# Mutating a nanobody against Immunity protein 8

How does a binder grip a surface that is both oily and acidic? This site on Immunity protein 8, from Eubacteriales, mixes phenylalanines and methionines, which favor burial, with carboxylates, which need water or polar partners.

Target sequence: MEDIFYLSTKKINVKDINKIAEKVNVKSTFIPKTLDVLEIEYCDGITASWFNMSLCEFQEPEDEKFLNDNKIEAVFCISHHPRNLKIIMPHIKNVLKEYGGWIGNDNEKFQPWFNLENIESFEYQI

Starting nanobody: EVQLVESGGGLVQAGGSLRLSCVASGITLNDYFTAWYRQPPGNERDWVATIHKKYVFYADSVKGRFTVSRDNAKNTLYLQMNSLEPEDTATYYCWDHENKIWGQGTLVTVSS

Predicted starting complex, target first:
């Protein structure tokens, strides 16, 4: 499993992400009662989890300060198998279209970031 | 085969501390979503804490009192519980999200 991150200045919950998943006609979605996560099957055998980390306690003070300085109100960890990311991209692009924000990486300060304008650069790398 | 085995439960007085351990076997802990849950007597299983890589999450009822951590060299998840209250009495379970597997549980009893 690998992670990418969705970051936005708007307050977004798992139900908002699920609404966009419905617009791109994913096979099924599930929001468990106890975890703040959206489980998605995009098509047969292609799944990902969108963990809401917006209230996460970050152990690195630099990460928390960075998010606050950039007025980030939502952070989601998109946990996926490496081969599945191209199938997930239509959902990601529609989330960026509706709520703005960026796709970030599992690096310091989530760098590098890609917005809707330059997301094609990220796609070509996958 | 993946197995999760909890330990460290017991009887403790209110205000006391306890450290629970969850040892994983059949996989190497890879910093992927691993959680603690608890089931109070006669109640449903409630989420307590989650750790994923350097990211930690806590239920409001345990924030500031409980600390989740992981030791990858020992393939072990920990829950440090401080300032225990009688309402913390429960069987505590660890959960591995990737494999969808529960541990057997360890009983914590907090007395007045």
């Amino acid at each position: 499993m690998e992670d990418i991150f969705y970051l936005s200045t708007k307050k977004i919950n798992v139900k908002d992400i699920n609404k966009i998943a419905e617009k791109v006609n994913v096979k099924s979605t599930f929001i468990p009662k106890t975890l703040d996560v959206l489980e998605i099957e995009y098509c047969d055998g292609i799944t990902a989890s969108w963990f809401n980390m917006s209230l996460c306690e970050f152990q690195e003070p630099e990460d928390e300060k960075f998010l606050n300085d950039n007025k980030i109100e939502a952070v989601f960890c998109i946990s996926h198998h490496p081969r599945n990311l191209k199938i997930i991209m239509p959902h990601i692009k529609n989330v960026l279209k509706e709520y703005g924000g960026w796709i970030g990486n599992d690096n310091e300060k989530f760098q590098p970031w890609f917005n809707l304008e330059n997301i094609e650069s990220f796609e070509y790398q996958i | 085969e993946v197995q999760l085995v909890e330990s460290g439960g017991g009887l403790v007085q209110a205000g006391g501390s306890l450290r629970l351990s969850c040892v994983a076997s059949g996989i190497t802990l890879n910093d992927y979503f691993t959680a603690w849950y608890r089931q109070p007597p006669g109640n449903e299983r409630d989420w307590v804490a989650t750790i994923h890589k350097k990211y930690v999450f806590y239920a409001d009822s345990v924030k500031g009192r409980f600390t989740v951590s992981r030791d990858n060299a020992k393939n072990t998840l920990y829950l440090q519980m401080n300032s225990l209250e009688p309402e913390d009495t429960a069987t505590y379970y660890c959960w591995d999200h990737e494999n969808k597997i529960w541990g057997q549980g360890t009983l914590v009893t907090v007395s007045s």

Numbering is sequential along each chain rather than by an antibody scheme. All structures and binding effects here are computed, not measured. Mutations are always in the binder, and each variant is built on and compared with the current lead, initially the starting nanobody.

## Tyr32→Phe/Tyr55→Ser

In CDR1, Tyr32 touches target Met1 and hydrogen-bonds to Ser79. In CDR2, Tyr55 nestles among target Phe5, Met53, Cys56, Phe58 and Phe110. What is the effect of these mutations on binding?

Prediction: Negative. No reliable pose emerges. Serine probably leaves the hydrophobic pocket underfilled, though the mutations are not separated.

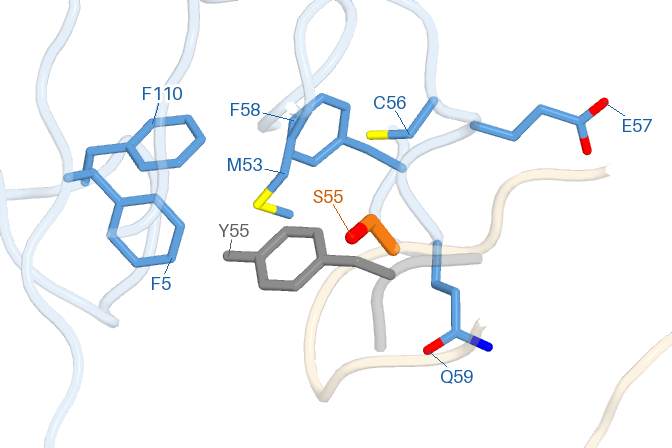
Tyr55→Ser near target Phe5, Met53 and Phe58, with the old side chain gray, the new orange and the target blue. Only one of the repeated predictions is pictured each time, with dashes for its possible hydrogen bonds; the text goes by what most predictions agree on, which may be fewer bonds.

## Phe33→Val/His52→Asn/Tyr55→Met

Phe33 in CDR1 rests on target Phe51 and Cys77, His52 in CDR2 hydrogen-bonds to target Asp3, and Tyr55 fills its pocket. Should this set go into affinity maturation?

Prediction: No; it seems to undermine binding severely. The complex cannot be modelled confidently, perhaps because so much ring surface disappears at once.

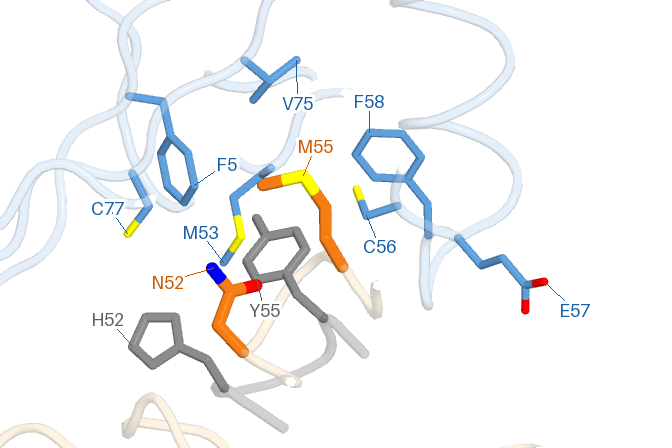
Tyr55→Met and His52→Asn near target Phe5, Met53 and Cys77.

## Phe33→Glu/Lys53→Arg/Phe57→Trp

Phe33 covers target Phe51. In CDR2, Lys53 forms salt bridges with target Asp3 and Asp106, while Phe57 lies against target Met53 and Cys56. Does this variant become less sticky?

Prediction: Yes, less sticky. Its placement is uncertain. Burying glutamate against a nonpolar patch could be costly, as could either larger side chain.

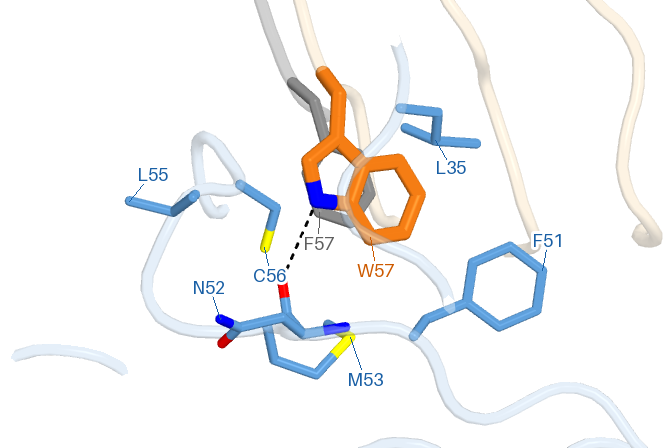
Phe57→Trp near target Leu35, Met53 and Cys56.

## Tyr32→Leu/Phe33→Leu

These neighboring rings span target Met1, Ser79, Phe51 and Cys77. How does replacing both affect binding?

Prediction: Strongly negative. No convincing complex forms. Leucine keeps the oily character, so shape may matter here beyond hydrophobicity.

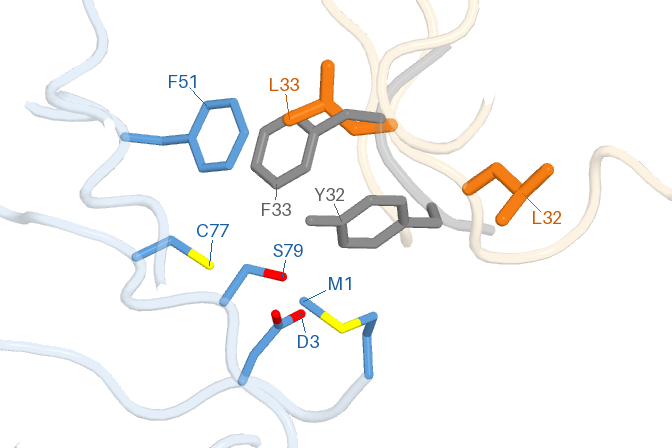
Tyr32→Leu and Phe33→Leu near target Met1, Phe51 and Ser79.

## Tyr32→Phe/Val56→Leu

Tyr32 hydrogen-bonds to target Ser79. Val56 in CDR2 pairs backbone to backbone with target Glu57 and also touches Gln59. Is this pair worth taking forward?

Prediction: No; binding appears much weaker. There is no trustworthy pose, and the starting contacts do not explain so large a loss from such mild changes.

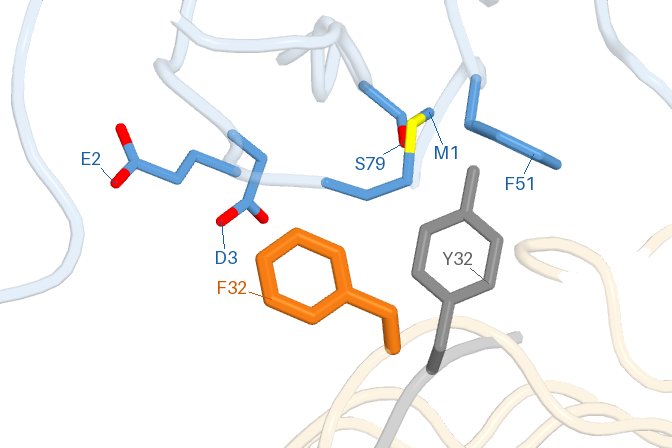
Tyr32→Phe near target Met1, Asp3 and Ser79.

## Phe33→Leu/Lys53→Pro/Tyr55→Phe

Phe33 meets target Phe51, Lys53 pairs with target Asp3 and Asp106, and Tyr55 sits beside target Phe58. Does the binder lose stickiness?

Prediction: Yes, a great deal. The model finds no dependable arrangement. Proline removes a charge and may distort CDR2, but the other mutations could contribute.

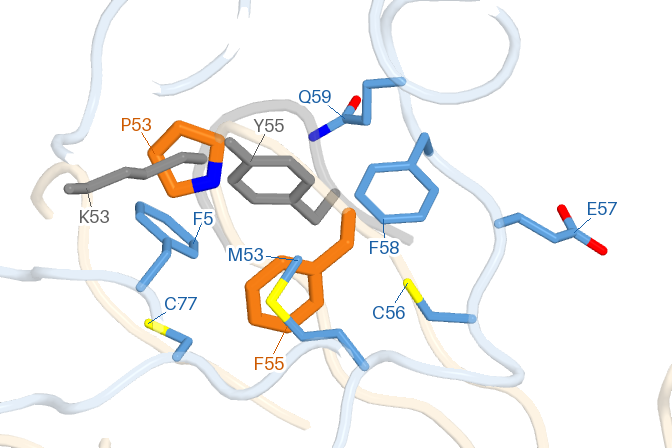
Tyr55→Phe and Lys53→Pro near target Phe5, Met53 and Phe58.

## Tyr32→Arg/Phe33→Pro/Val56→Tyr

Tyr32 and Phe33 cover the target's Met1 and Phe51 region, while Val56 adjoins target Glu57 and Gln59. What happens to binding?

Prediction: Neutral. The pose shifts. Arg32 finds no stable partner, Pro33 still touches target Phe51, and Tyr56 keeps the backbone hydrogen bond.

Binder Tyr37 leaves target Thr34 and binder Tyr55 leaves Phe110, but framework Trp47 gains target Thr34, Asp36 and Leu55, possibly compensating. The original side chains at 32, 33 and 56 thus look dispensable in some settings. The current lead stays.

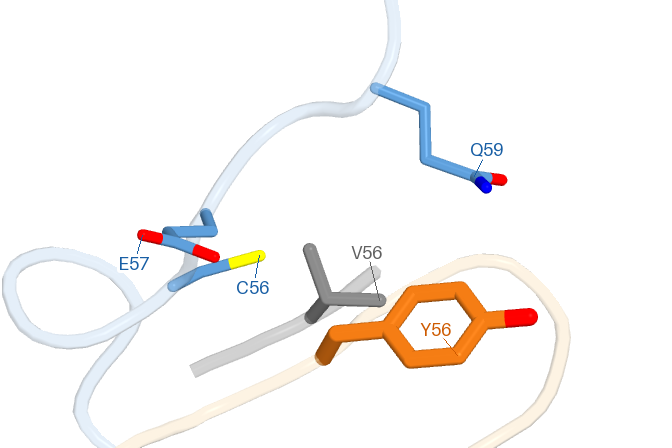
Val56→Tyr near target Cys56, Glu57 and Gln59.

## Tyr32→Ile/Phe33→His/Val56→Asp

Tyr32 contacts target Ser79, Phe33 target Phe51, and Val56 target Glu57. Should these mutations advance?

Prediction: No; they seem to weaken binding. The pose is unresolved. Aspartate may repel target Glu57, and histidine may suit the nonpolar patch poorly.

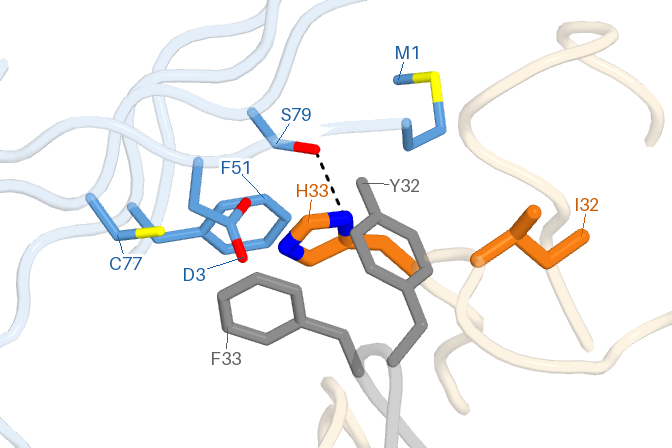
Phe33→His and Tyr32→Ile near target Met1, Phe51 and Cys77.

## Phe33→Leu/Lys53→Ile/Phe57→Tyr

Phe33 and Phe57 lean on target Phe51 and Met53 respectively, and Lys53 bridges target Asp3 and Asp106. Is this variant less sticky?

Prediction: Yes, far less. No credible pose appears. Isoleucine cannot pair with the aspartates, although Leu33, shared with other large losses, is also a suspect.

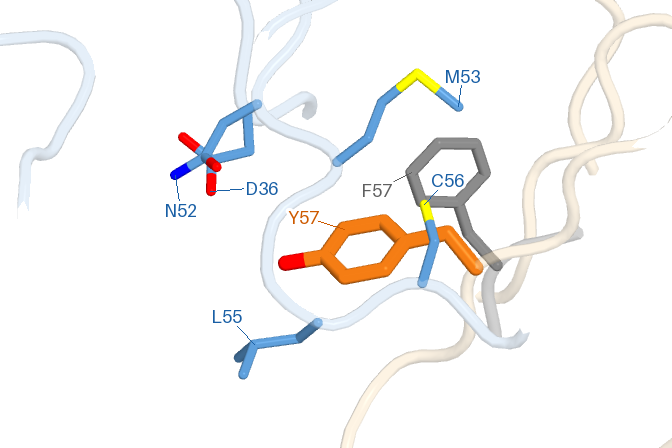
Phe57→Tyr near target Met53, Leu55 and Cys56.

## Phe33→Trp/Lys54→Arg/Tyr58→Lys

Phe33 lies on target Phe51 and Cys77. In CDR2, Lys54 touches target Glu60 and pairs with Asp63, while Tyr58 rests against target Glu57. What is the effect on binding?

Prediction: Positive. Trp33 keeps the packing and adds a hydrogen bond to target Ser79. Arg54 retains the Asp63 salt bridge, and Lys58 makes a new one with target Glu57. Elsewhere, binder Tyr55 trades its Phe110 contact for a hydrogen bond to target Asp106.

Better polar pairing plausibly explains the gain, though no single mutation can be credited. This becomes the current lead.

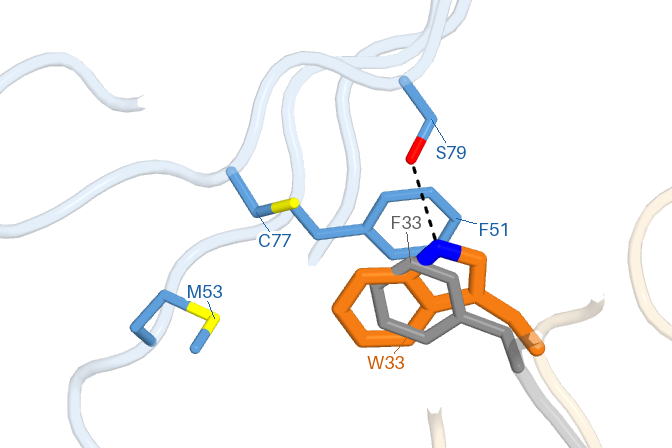
Phe33→Trp near target Phe51, Cys77 and Ser79.

## His97→Ile/Glu98→Leu

In the current lead's CDR3, His97 touches target Leu35 and Phe51 and hydrogen-bonds to Glu39. Glu98 contacts target Met1. Should this pair go into affinity maturation?

Prediction: Yes; it seems to boost binding. Ile97 gives up the hydrogen bond but keeps Leu35 and Phe51, while Leu98 reaches both Met1 and Phe51. Framework Tyr37 gains a hydrogen bond to target Thr34.

Nonpolar side chains probably cover this patch at a lower cost in shedding water. Both mutations join the current lead.

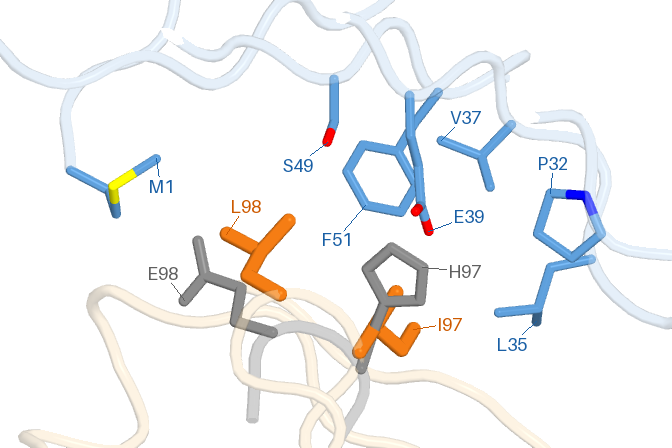
His97→Ile and Glu98→Leu near target Met1, Leu35, Glu39 and Phe51.

## Tyr32→His

Tyr32 now touches only target Met1. Does histidine make the binder less sticky?

Prediction: No, it becomes stickier. His32 has no persistent target contact, and binder Leu98 also lets go of Met1. The gain belongs to this mutation, but the contacts do not explain it. His32 enters the current lead.

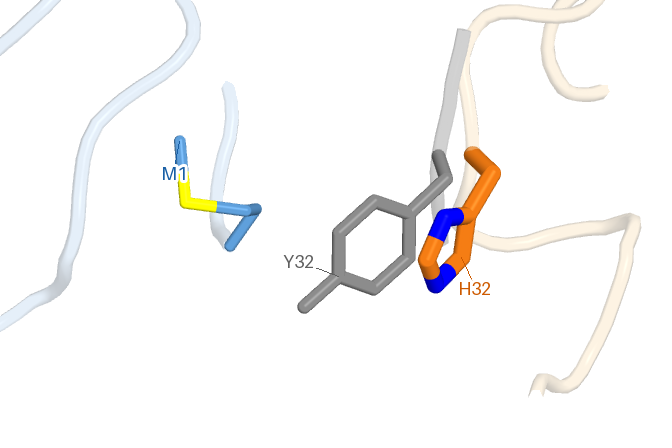
Tyr32→His near target Met1.

## Arg54→Ile/Tyr55→Leu

Arg54 pairs with target Asp63. Tyr55 occupies the target's hydrophobic pocket and hydrogen-bonds to Asp106. How does binding respond?

Prediction: Very negatively. No firm pose is found. Losing the charge, ring and hydroxyl together probably leaves CDR2 poorly anchored.

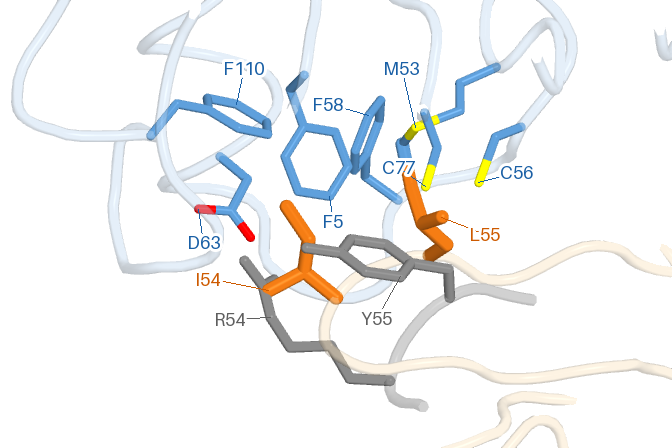
Tyr55→Leu and Arg54→Ile near target Phe5, Phe58 and Asp63.

## Tyr55→Pro/Ile97→Val

Tyr55 contacts target Phe5, Met53, Cys56, Phe58 and Asp106, while Ile97 covers target Leu35 and Phe51. Do these mutations belong in the next design?

Prediction: No; they seem to damage binding badly. The binder has no clear placement. Proline likely empties the pocket and constrains the loop, while valine trims only one carbon.

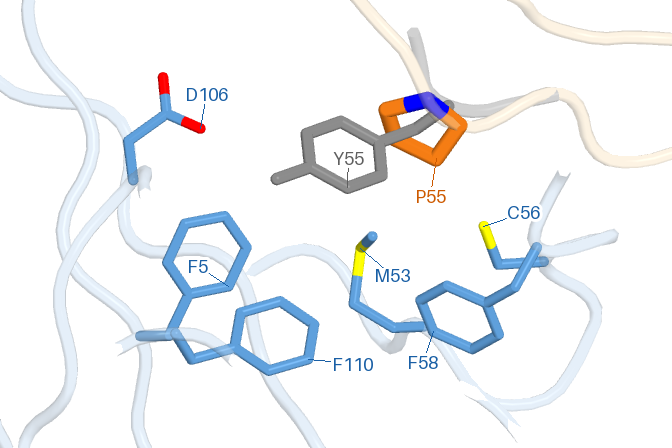
Tyr55→Pro, laid onto the earlier design's pose, near target Phe5, Phe58 and Asp106.

## Phe57→Asp/Ile97→Val

Phe57 lies across target Met53, Leu55 and Cys56, and Ile97 across target Leu35 and Phe51. Does stickiness fall?

Prediction: Yes, sharply. Asp57 only grazes Cys56, whereas Val97 keeps its partners and binder Trp33 picks up target Met53. The likelier culprit is aspartate, a short, charged group facing a nonpolar surface.

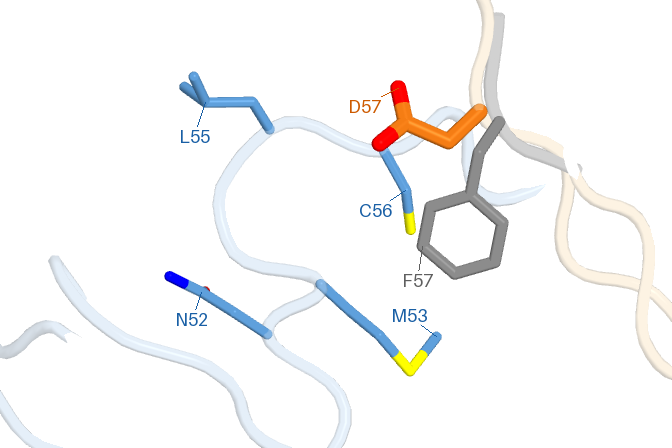
Phe57→Asp near target Met53, Leu55 and Cys56.

## Tyr55→Pro/Val56→Trp

Tyr55 fills the pocket beside target Phe58, and Val56 hydrogen-bonds through its backbone to target Glu57. What does this pair do to binding?

Prediction: The effect is strongly negative. No pose is well supported. Proline may disturb both the pocket and the adjacent backbone pairing; tryptophan's share is unknown.

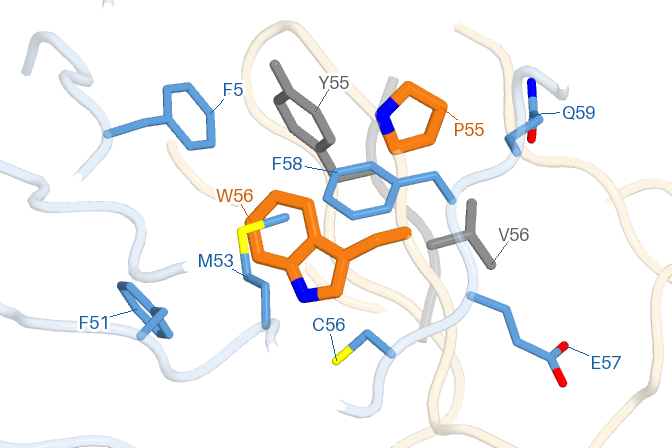
Tyr55→Pro and Val56→Trp near target Phe5, Glu57 and Phe58.

## The resulting design

The best design carries Tyr32→His/Phe33→Trp/Lys54→Arg/Tyr58→Lys/His97→Ile/Glu98→Leu. It is predicted to bind far better than the start, with a confidently modelled interface.

Final nanobody: EVQLVESGGGLVQAGGSLRLSCVASGITLNDHWTAWYRQPPGNERDWVATIHKRYVFKADSVKGRFTVSRDNAKNTLYLQMNSLEPEDTATYYCWDILNKIWGQGTLVTVSS

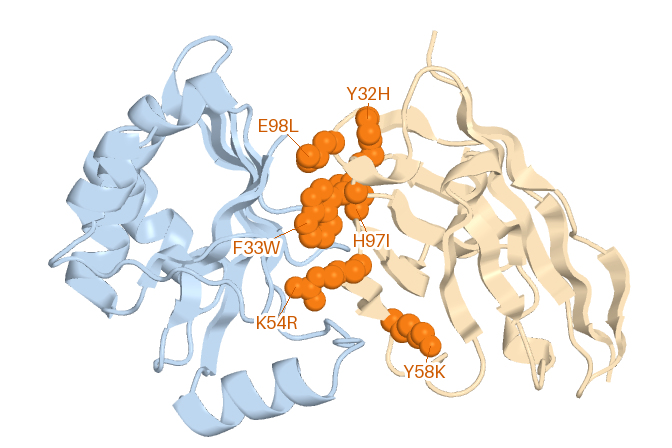
The whole final complex, with the target pale blue, the binder pale orange and side chains that differ from the start as orange spheres.

## What this target wants

The predictions favor a nonpolar center: binder Tyr55 in the pocket by target Phe5 and Phe58, Phe57 over target Met53, and Trp33, Ile97 and Leu98 around target Phe51. Framework Tyr37 and Trp47 extend the cover to target Leu35. At binder position 32, histidine is preferred to tyrosine despite making no lasting contact.

They also favor positive charges facing the target's acids: binder Lys53 with Asp3 and Asp106, Arg54 with Asp63, Lys58 with Glu57, and Lys100 with Glu39. Hydrogen bonds from binder His52 to target Asp3, and from the Val56 backbone to target Glu57, complete the fit.

They disfavor replacing binder Tyr55, removing the charge at 53 or 54, placing leucine at 33, and introducing acids at 33, 56 or 57. Each warning rests on combined mutations, so the individual costs remain uncertain.